The target was the dimerisation/phosphoacceptor domain of a Bacteriovorax signal transduction histidine kinase. Its site lay along two helices and the connecting loop, a largely hydrophobic surface edged with polar and charged residues. Nothing was assayed: all structures and effects on binding were computed.

Target sequence: MSTEENLISKSSLTEKNRELQRELDSARALIKKYEGIIADLQAENSSNLKKFSHDLASPLQILSMTIESLQDRAPEFSTTLDRMKRSTDNMIEIINSIRKLQKAMPATPSKELKVV

Starting minibinder, 66 residues: MSFSPEYREKVERYIEKIDNPNAKEQFETLLELDSEEARKALNALFSIYDASGGGPIFDAFFYFFP

Backbone model:
Amino acid sequence: MSTEENLISKSSLTEKNRELQRELDSARALIKKYEGIIADLQAENSSNLKKFSHDLASPLQILSMTIESLQDRAPEFSTTLDRMKRSTDNMIEIINSIRKLQKAMPATPSKELKVV
Amino acid sequence: MSFSPEYREKVERYIEKIDNPNAKEQFETLLELDSEEARKALNALFSIYDASGGGPIFDAFFYFFP
Repeated sequence: MSTEENLISKSSLTEKNRELQRELDSARALIKKYEGIIADLQAENSSNLKKFSHDLASPLQILSMTIESLQDRAPEFSTTLDRMKRSTDNMIEIINSIRKLQKAMPATPSKELKVV
Repeated sequence: MSFSPEYREKVERYIEKIDNPNAKEQFETLLELDSEEARKALNALFSIYDASGGGPIFDAFFYFFP
């Protein structure tokens, strides 16, 4: 390549490198924006699951205990009381599973995801 | 001791919001039992309804876990 062709080729590559750098910077900014949105959604989801599991746990335990007392005291209603007991115990299992999932979830997902 | 008319009216307001017939039967059975334990069970059901937001979540409780 001649000296002039080398200068034009270097100038074209320099321009291309600047364009690629601007595109990379734009992509990085967009990734940071999405990481922030994901972190906000994860935090909201974690808060909703925590509220759900906390708000339901106590009344479900109370219901389970009172149904057991009623089963002993009112055997004439055993069909309905047995259905109530099964439904309540199944819901308790679901709540326990949600609480186990909450303990497994990361505490600060978005900012820690940036750390390598 | 029997449930007050005011308390029965409260229970009937919850029954009105419920579409699931098994859930309605459970509330009605607890009203018929008319006891301290039945009051505690009804109050727990109110808390569950309110915490679930009512509607679809509460109805699913009684459709999938009869």

Each variant was made from the parent, the best design at that point, and compared with it. Residues belong to the binder unless marked as the target's.

The first edit was A38I, in helix 3, where the alanine only grazed target L70. Engagement with the target was predicted to be severely impaired. No reliable pose emerged, so there were no new contacts to read; a branched side chain may not have fitted there.

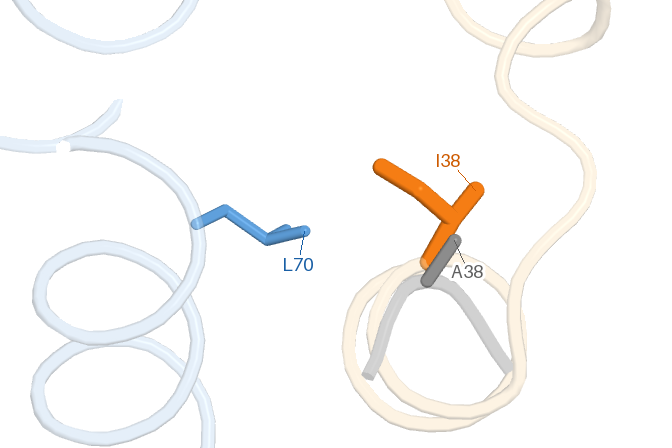
A38I beside target L70, with the old side chain gray, the new one orange and target residues blue. Throughout, dashed lines are the polar contacts of just the one model drawn; the description keeps to bonds found in a majority of the models.

In E25Q/I48M, the helix 2 glutamate had formed a hydrogen bond to target T80 and a salt bridge to target R83, while I48 in helix 3 lay against target L56, P59 and L60. Checked in silico, this looked like a downgrade. M48 kept those partners, but Q25 had only a hydrogen bond to target R83. Losing the charge was a plausible cause, though methionine's flexibility could also have contributed.

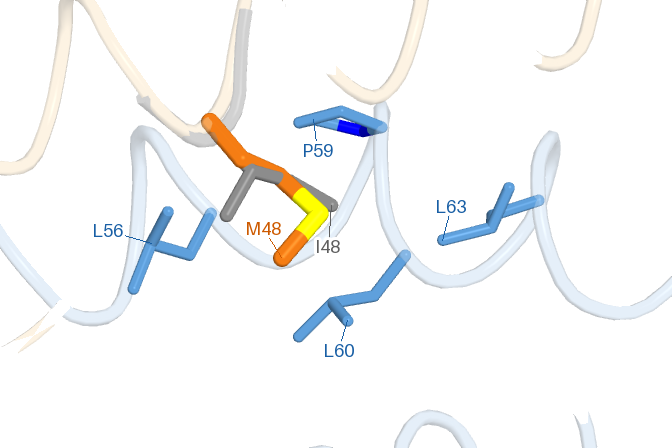
I48M with target L56, P59, L60 and L63.

E25W/T29I replaced the same glutamate and a helix 2 threonine resting on target F77 and T80. Computed binding was much weaker. I29 retained both neighbours, whereas W25 leaned on target T80 without the hydrogen bond or salt bridge. This again suggested that an acid suited position 25, although the edits were not separated.

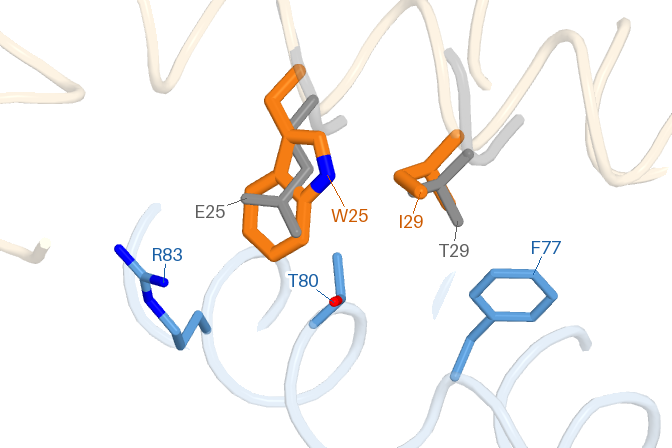
E25W/T29I with target F77, T80 and R83.

K40Y/A41L/L45F/I48F changed four helix 3 residues. K40 had touched target T66, A41 had brushed target L63 and T66, L45 had met target L63, and I48 had covered target L56, P59 and L60. The variant was predicted to bind far worse. It had no dependable pose. So much added bulk probably crowded the interface, but no single edit could be blamed.

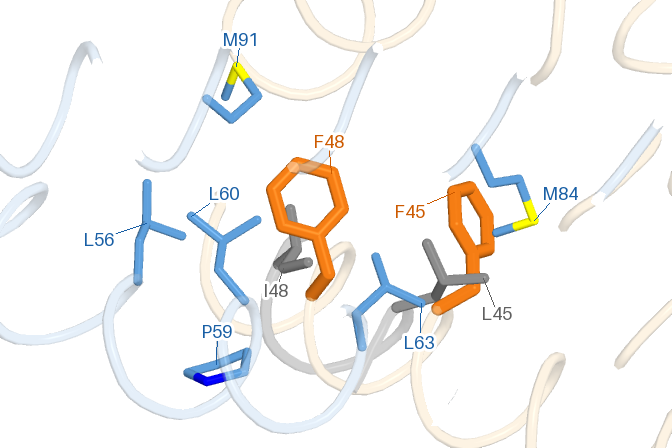
I48F and L45F with target L56, P59, L60, L63, M84 and M91.

A51I replaced a helix 3 alanine lying against target D55 and L56. For this variant, the modelled strength of binding grew, and it became the parent. I51 kept both partners and could also reach target F52. The larger hydrophobic side chain likely filled space that alanine had left open.

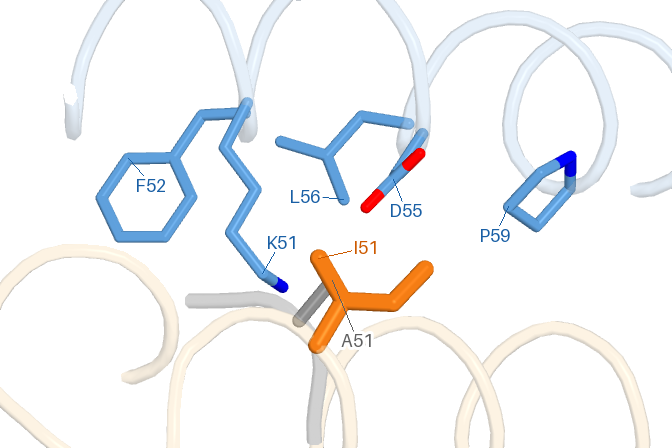
A51I with target K51, F52, D55, L56 and P59.

Q26F/L33M altered helix 2, where Q26 had touched target M84 and L33 had sat on target L70 and F77. The predicted outcome was a gain of affinity, and both edits were carried forward. F26 spread across target T80, R83, M84 and S87, while M33 added target L81. Broader nonpolar coverage may have outweighed losses elsewhere, including the backbone hydrogen bond from F65 to target S87.

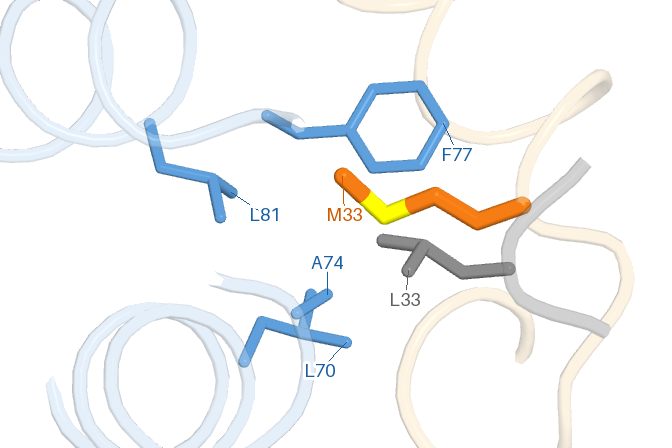
L33M with target L70, A74, F77 and L81.

F26N exchanged that phenylalanine, with its contacts from target T80 to S87, for a small amide. Engagement was expected to be roughly preserved, and the parent stayed. N26 touched only target M84, while F62 reached target S87 and P66 made a backbone hydrogen bond to target R86. Either these compensated, or the earlier gain owed more to M33 than to the ring.

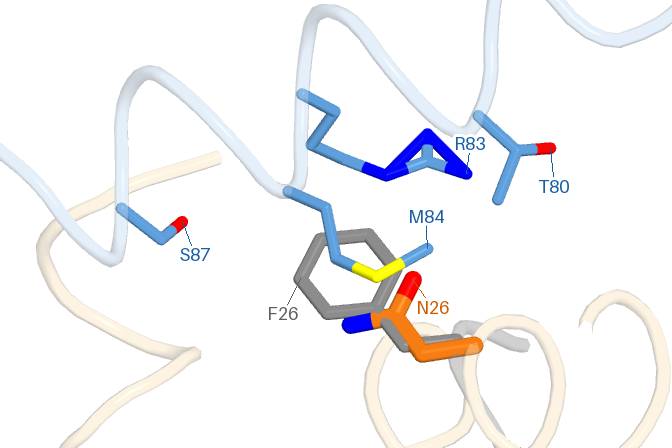
F26N with target T80, R83, M84 and S87.

L45V/F64L shortened the leucine on target L63 and replaced a phenylalanine in the C-terminal loop that rested on target I94. In silico, this looked like a major downgrade. V45 still met target L63, but L64 only skimmed target M91. Contacts from F26 to target R83 and from L30 to target M84 also disappeared. The smaller side chains may have supported the interface less well.

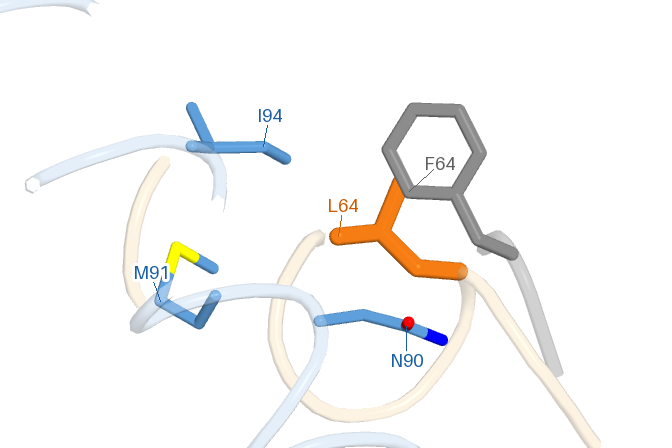
F64L with target N90, M91 and I94.

N22D/L30S/E32I/F64N combined three helix 2 edits with one in the loop. N22 had hydrogen-bonded to target R83, and L30, E32 and F64 had touched target M84, F77 and I94, respectively. Computed binding was essentially unaltered, so the parent was kept. D22 lay against target R83 and I32 against target F77, while S30 and N64 had no stable partners. New contacts from F26 to target I67 and L81, and from L45 to target M84, perhaps compensated. That F64 could be spared here made L45V the stronger suspect in the previous variant.

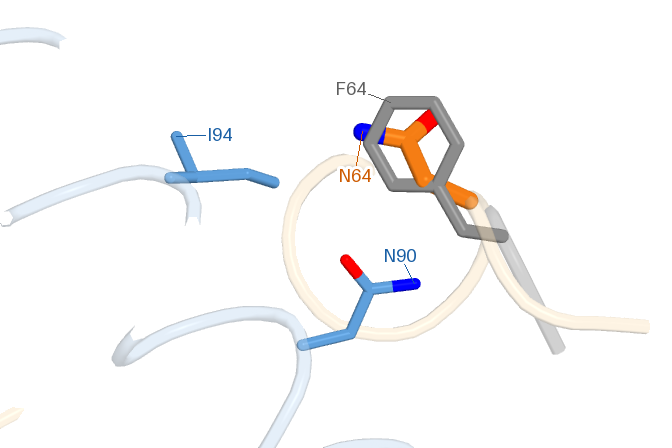
F64N with target N90 and I94.

E37D shortened a helix 3 acid that lay against target L70 and R73 and formed a salt bridge with the latter. The variant was predicted to bind about the same and was not adopted. D37 kept the bridge and the target L70 contact, and added a hydrogen bond to target S69. Charge seemed to matter more than length here.

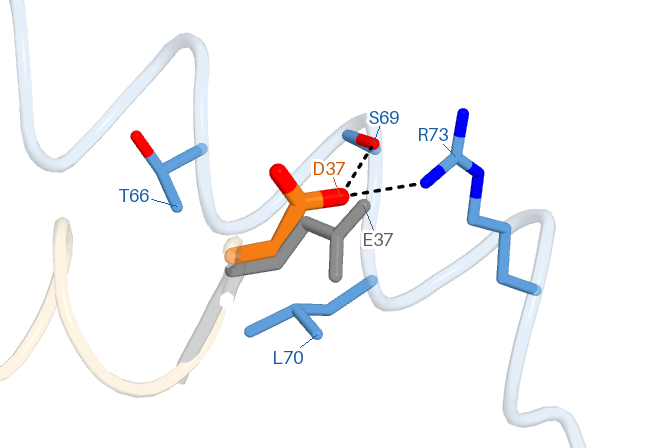
E37D with target T66, S69, L70 and R73.

I51R/F64Y replaced the isoleucine on target F52, D55 and L56 and the phenylalanine on target I94. The modelled strength of binding persisted, leaving the parent in place. R51 hydrogen-bonded to the backbone of target D55 and lay along that residue and target P59; Y64 scarcely reached target N90. Arginine's long chain and hydrogen bond may have substituted for isoleucine's packing.

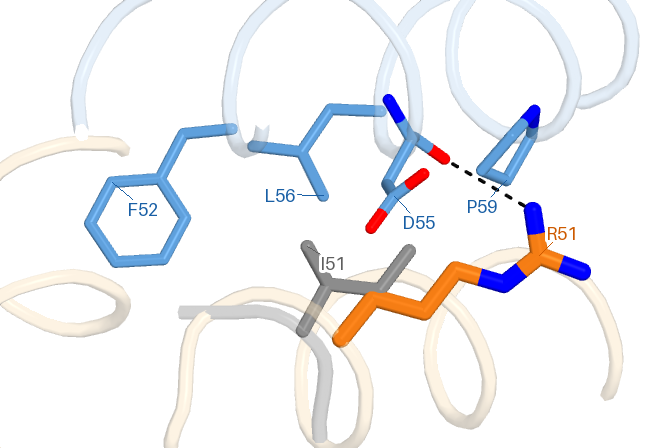
I51R with target F52, D55, L56 and P59.

N22D was then tried alone, at the asparagine hydrogen-bonded to target R83. The prediction was no appreciable change in affinity, and the edit was dropped. D22 formed a salt bridge to that arginine. With E25 already paired to it, a second acid perhaps had little to add.

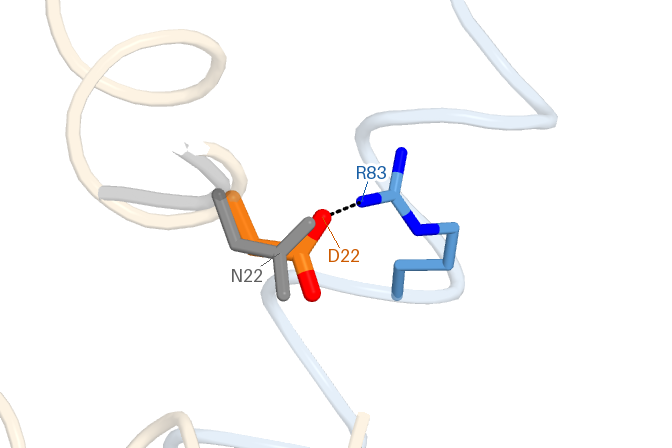
N22D with target R83.

A38K returned to the alanine at the fringe of target L70. Engagement was expected to be badly impaired. K38 also made only glancing contact, while neighbouring E37 lost target L70 and gained a hydrogen bond to target S69. These small shifts did not explain so large a loss. Since isoleucine had also fared poorly, position 38 probably needed a small side chain.

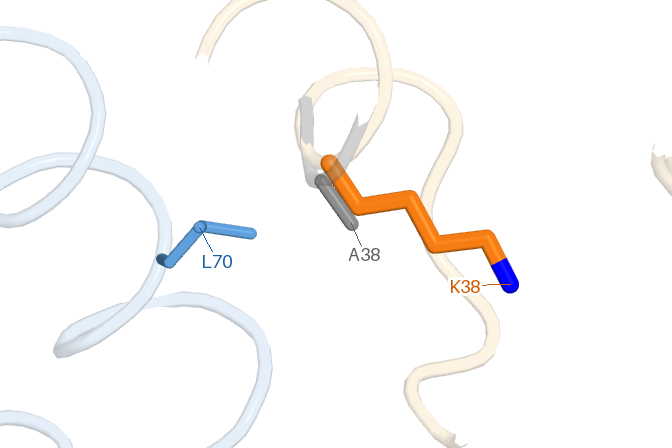
A38K with target L70.

T29N/M33L/A41S/I57V spanned three helices. T29 had touched target F77, T80 and M84, and M33 target L70, F77 and L81; A41 had rested on target T66, and I57 in helix 4 had just reached target F52. The computed comparison showed a downgrade. N29 kept only target F77, L33 traded target L81 for A74, and E25 lost its hydrogen bond to target T80. S41 hydrogen-bonded to target T66 and V57 settled on target F52, apparently without offsetting the thinner contact along helix 2.

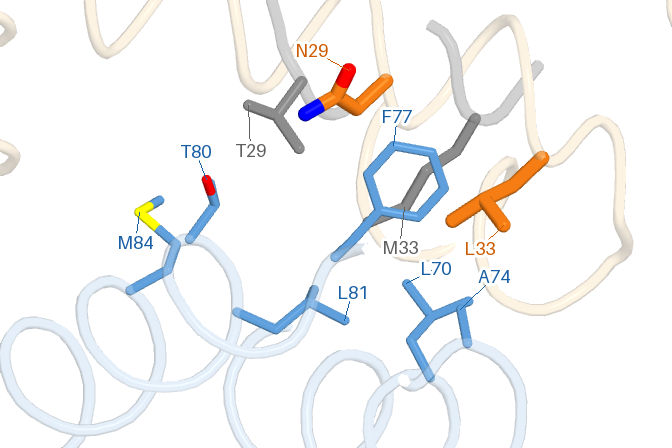
M33L and T29N with target L70, A74, F77, T80, L81 and M84.

M33I/K40E/L45Y/F61L changed the methionine on target L70, F77 and L81, a lysine barely reaching target T66, the leucine on target L63, and a helix 4 phenylalanine on target L56 and M91. Computed binding was tighter, and this became the parent. I33 added target A74 while retaining the methionine's partners. E40 remained peripheral, Y45 stayed on target L63, and L61 kept target M91 and gained a backbone hydrogen bond to target S87. Fuller packing at 33 and that bond were plausible contributors, though no edit was isolated.

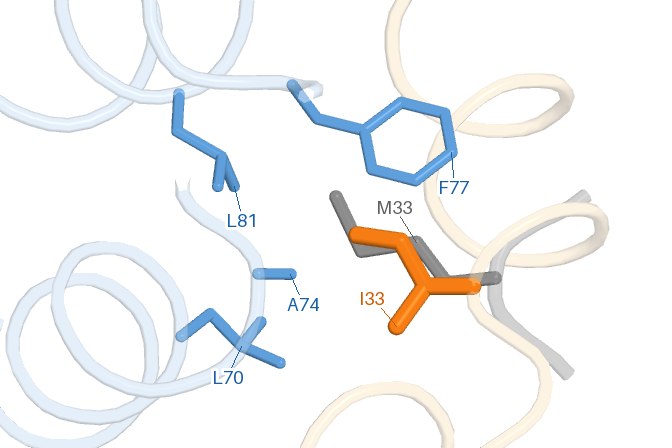
M33I with target L70, A74, F77 and L81.

F62I replaced a helix 4 phenylalanine with no consistent target contact. The variant was predicted to bind far worse. I62 hardly touched target S87, yet helix 2 contacts shifted: E25 lost its hydrogen bond to target T80, and F26 lost packing on target T80 and R83 while reaching target I67. The ring may have supported the binder's own fold.

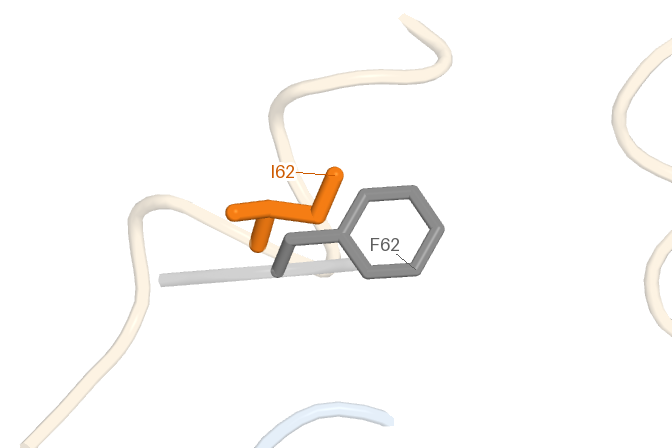
F62I, with no target residue close enough to be drawn.

The best design was the M33I/K40E/L45Y/F61L variant, which differed from the start by Q26F/L33I/K40E/L45Y/A51I/F61L. It was predicted to bind far better than the starting design, with a confidently modelled interface.

Final sequence: MSFSPEYREKVERYIEKIDNPNAKEFFETLLEIDSEEAREALNAYFSIYDISGGGPIFDALFYFFP

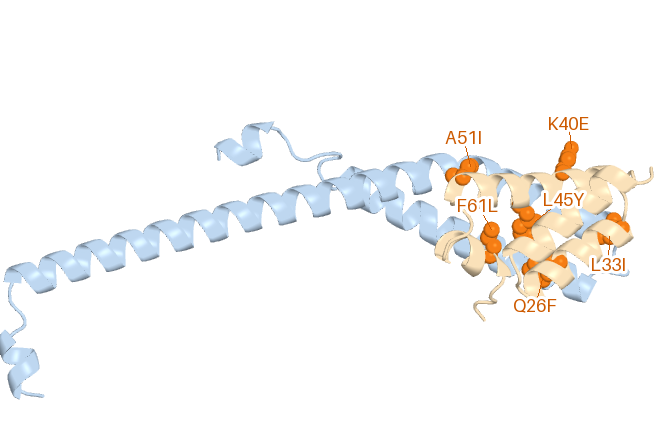
The final complex, with the target pale blue, the binder pale orange and side chains that differ from the start as orange spheres.

The predictions favored continuous hydrophobic coverage of this target: isoleucine or methionine at 33 against target L70, F77 and L81, isoleucine at 48 over target L56, P59 and L60, and something larger than alanine at 51 beside target D55. The better designs had leucine or tyrosine at 45 on target L63, threonine at 29 on target F77 and T80, and, in the best, leucine at 61 on target M91. At the edges they kept acids at 25 and 37, paired with target R83 and R73, although much of this evidence came from combined edits. Positions 22, 26 and 64 appeared tolerant. The predictions argued against enlarging A38 or replacing F62 with isoleucine, despite how little either touched the target, and, less directly, against removing the charge at 25, shrinking 45 or adding several bulky residues to helix 3 at once.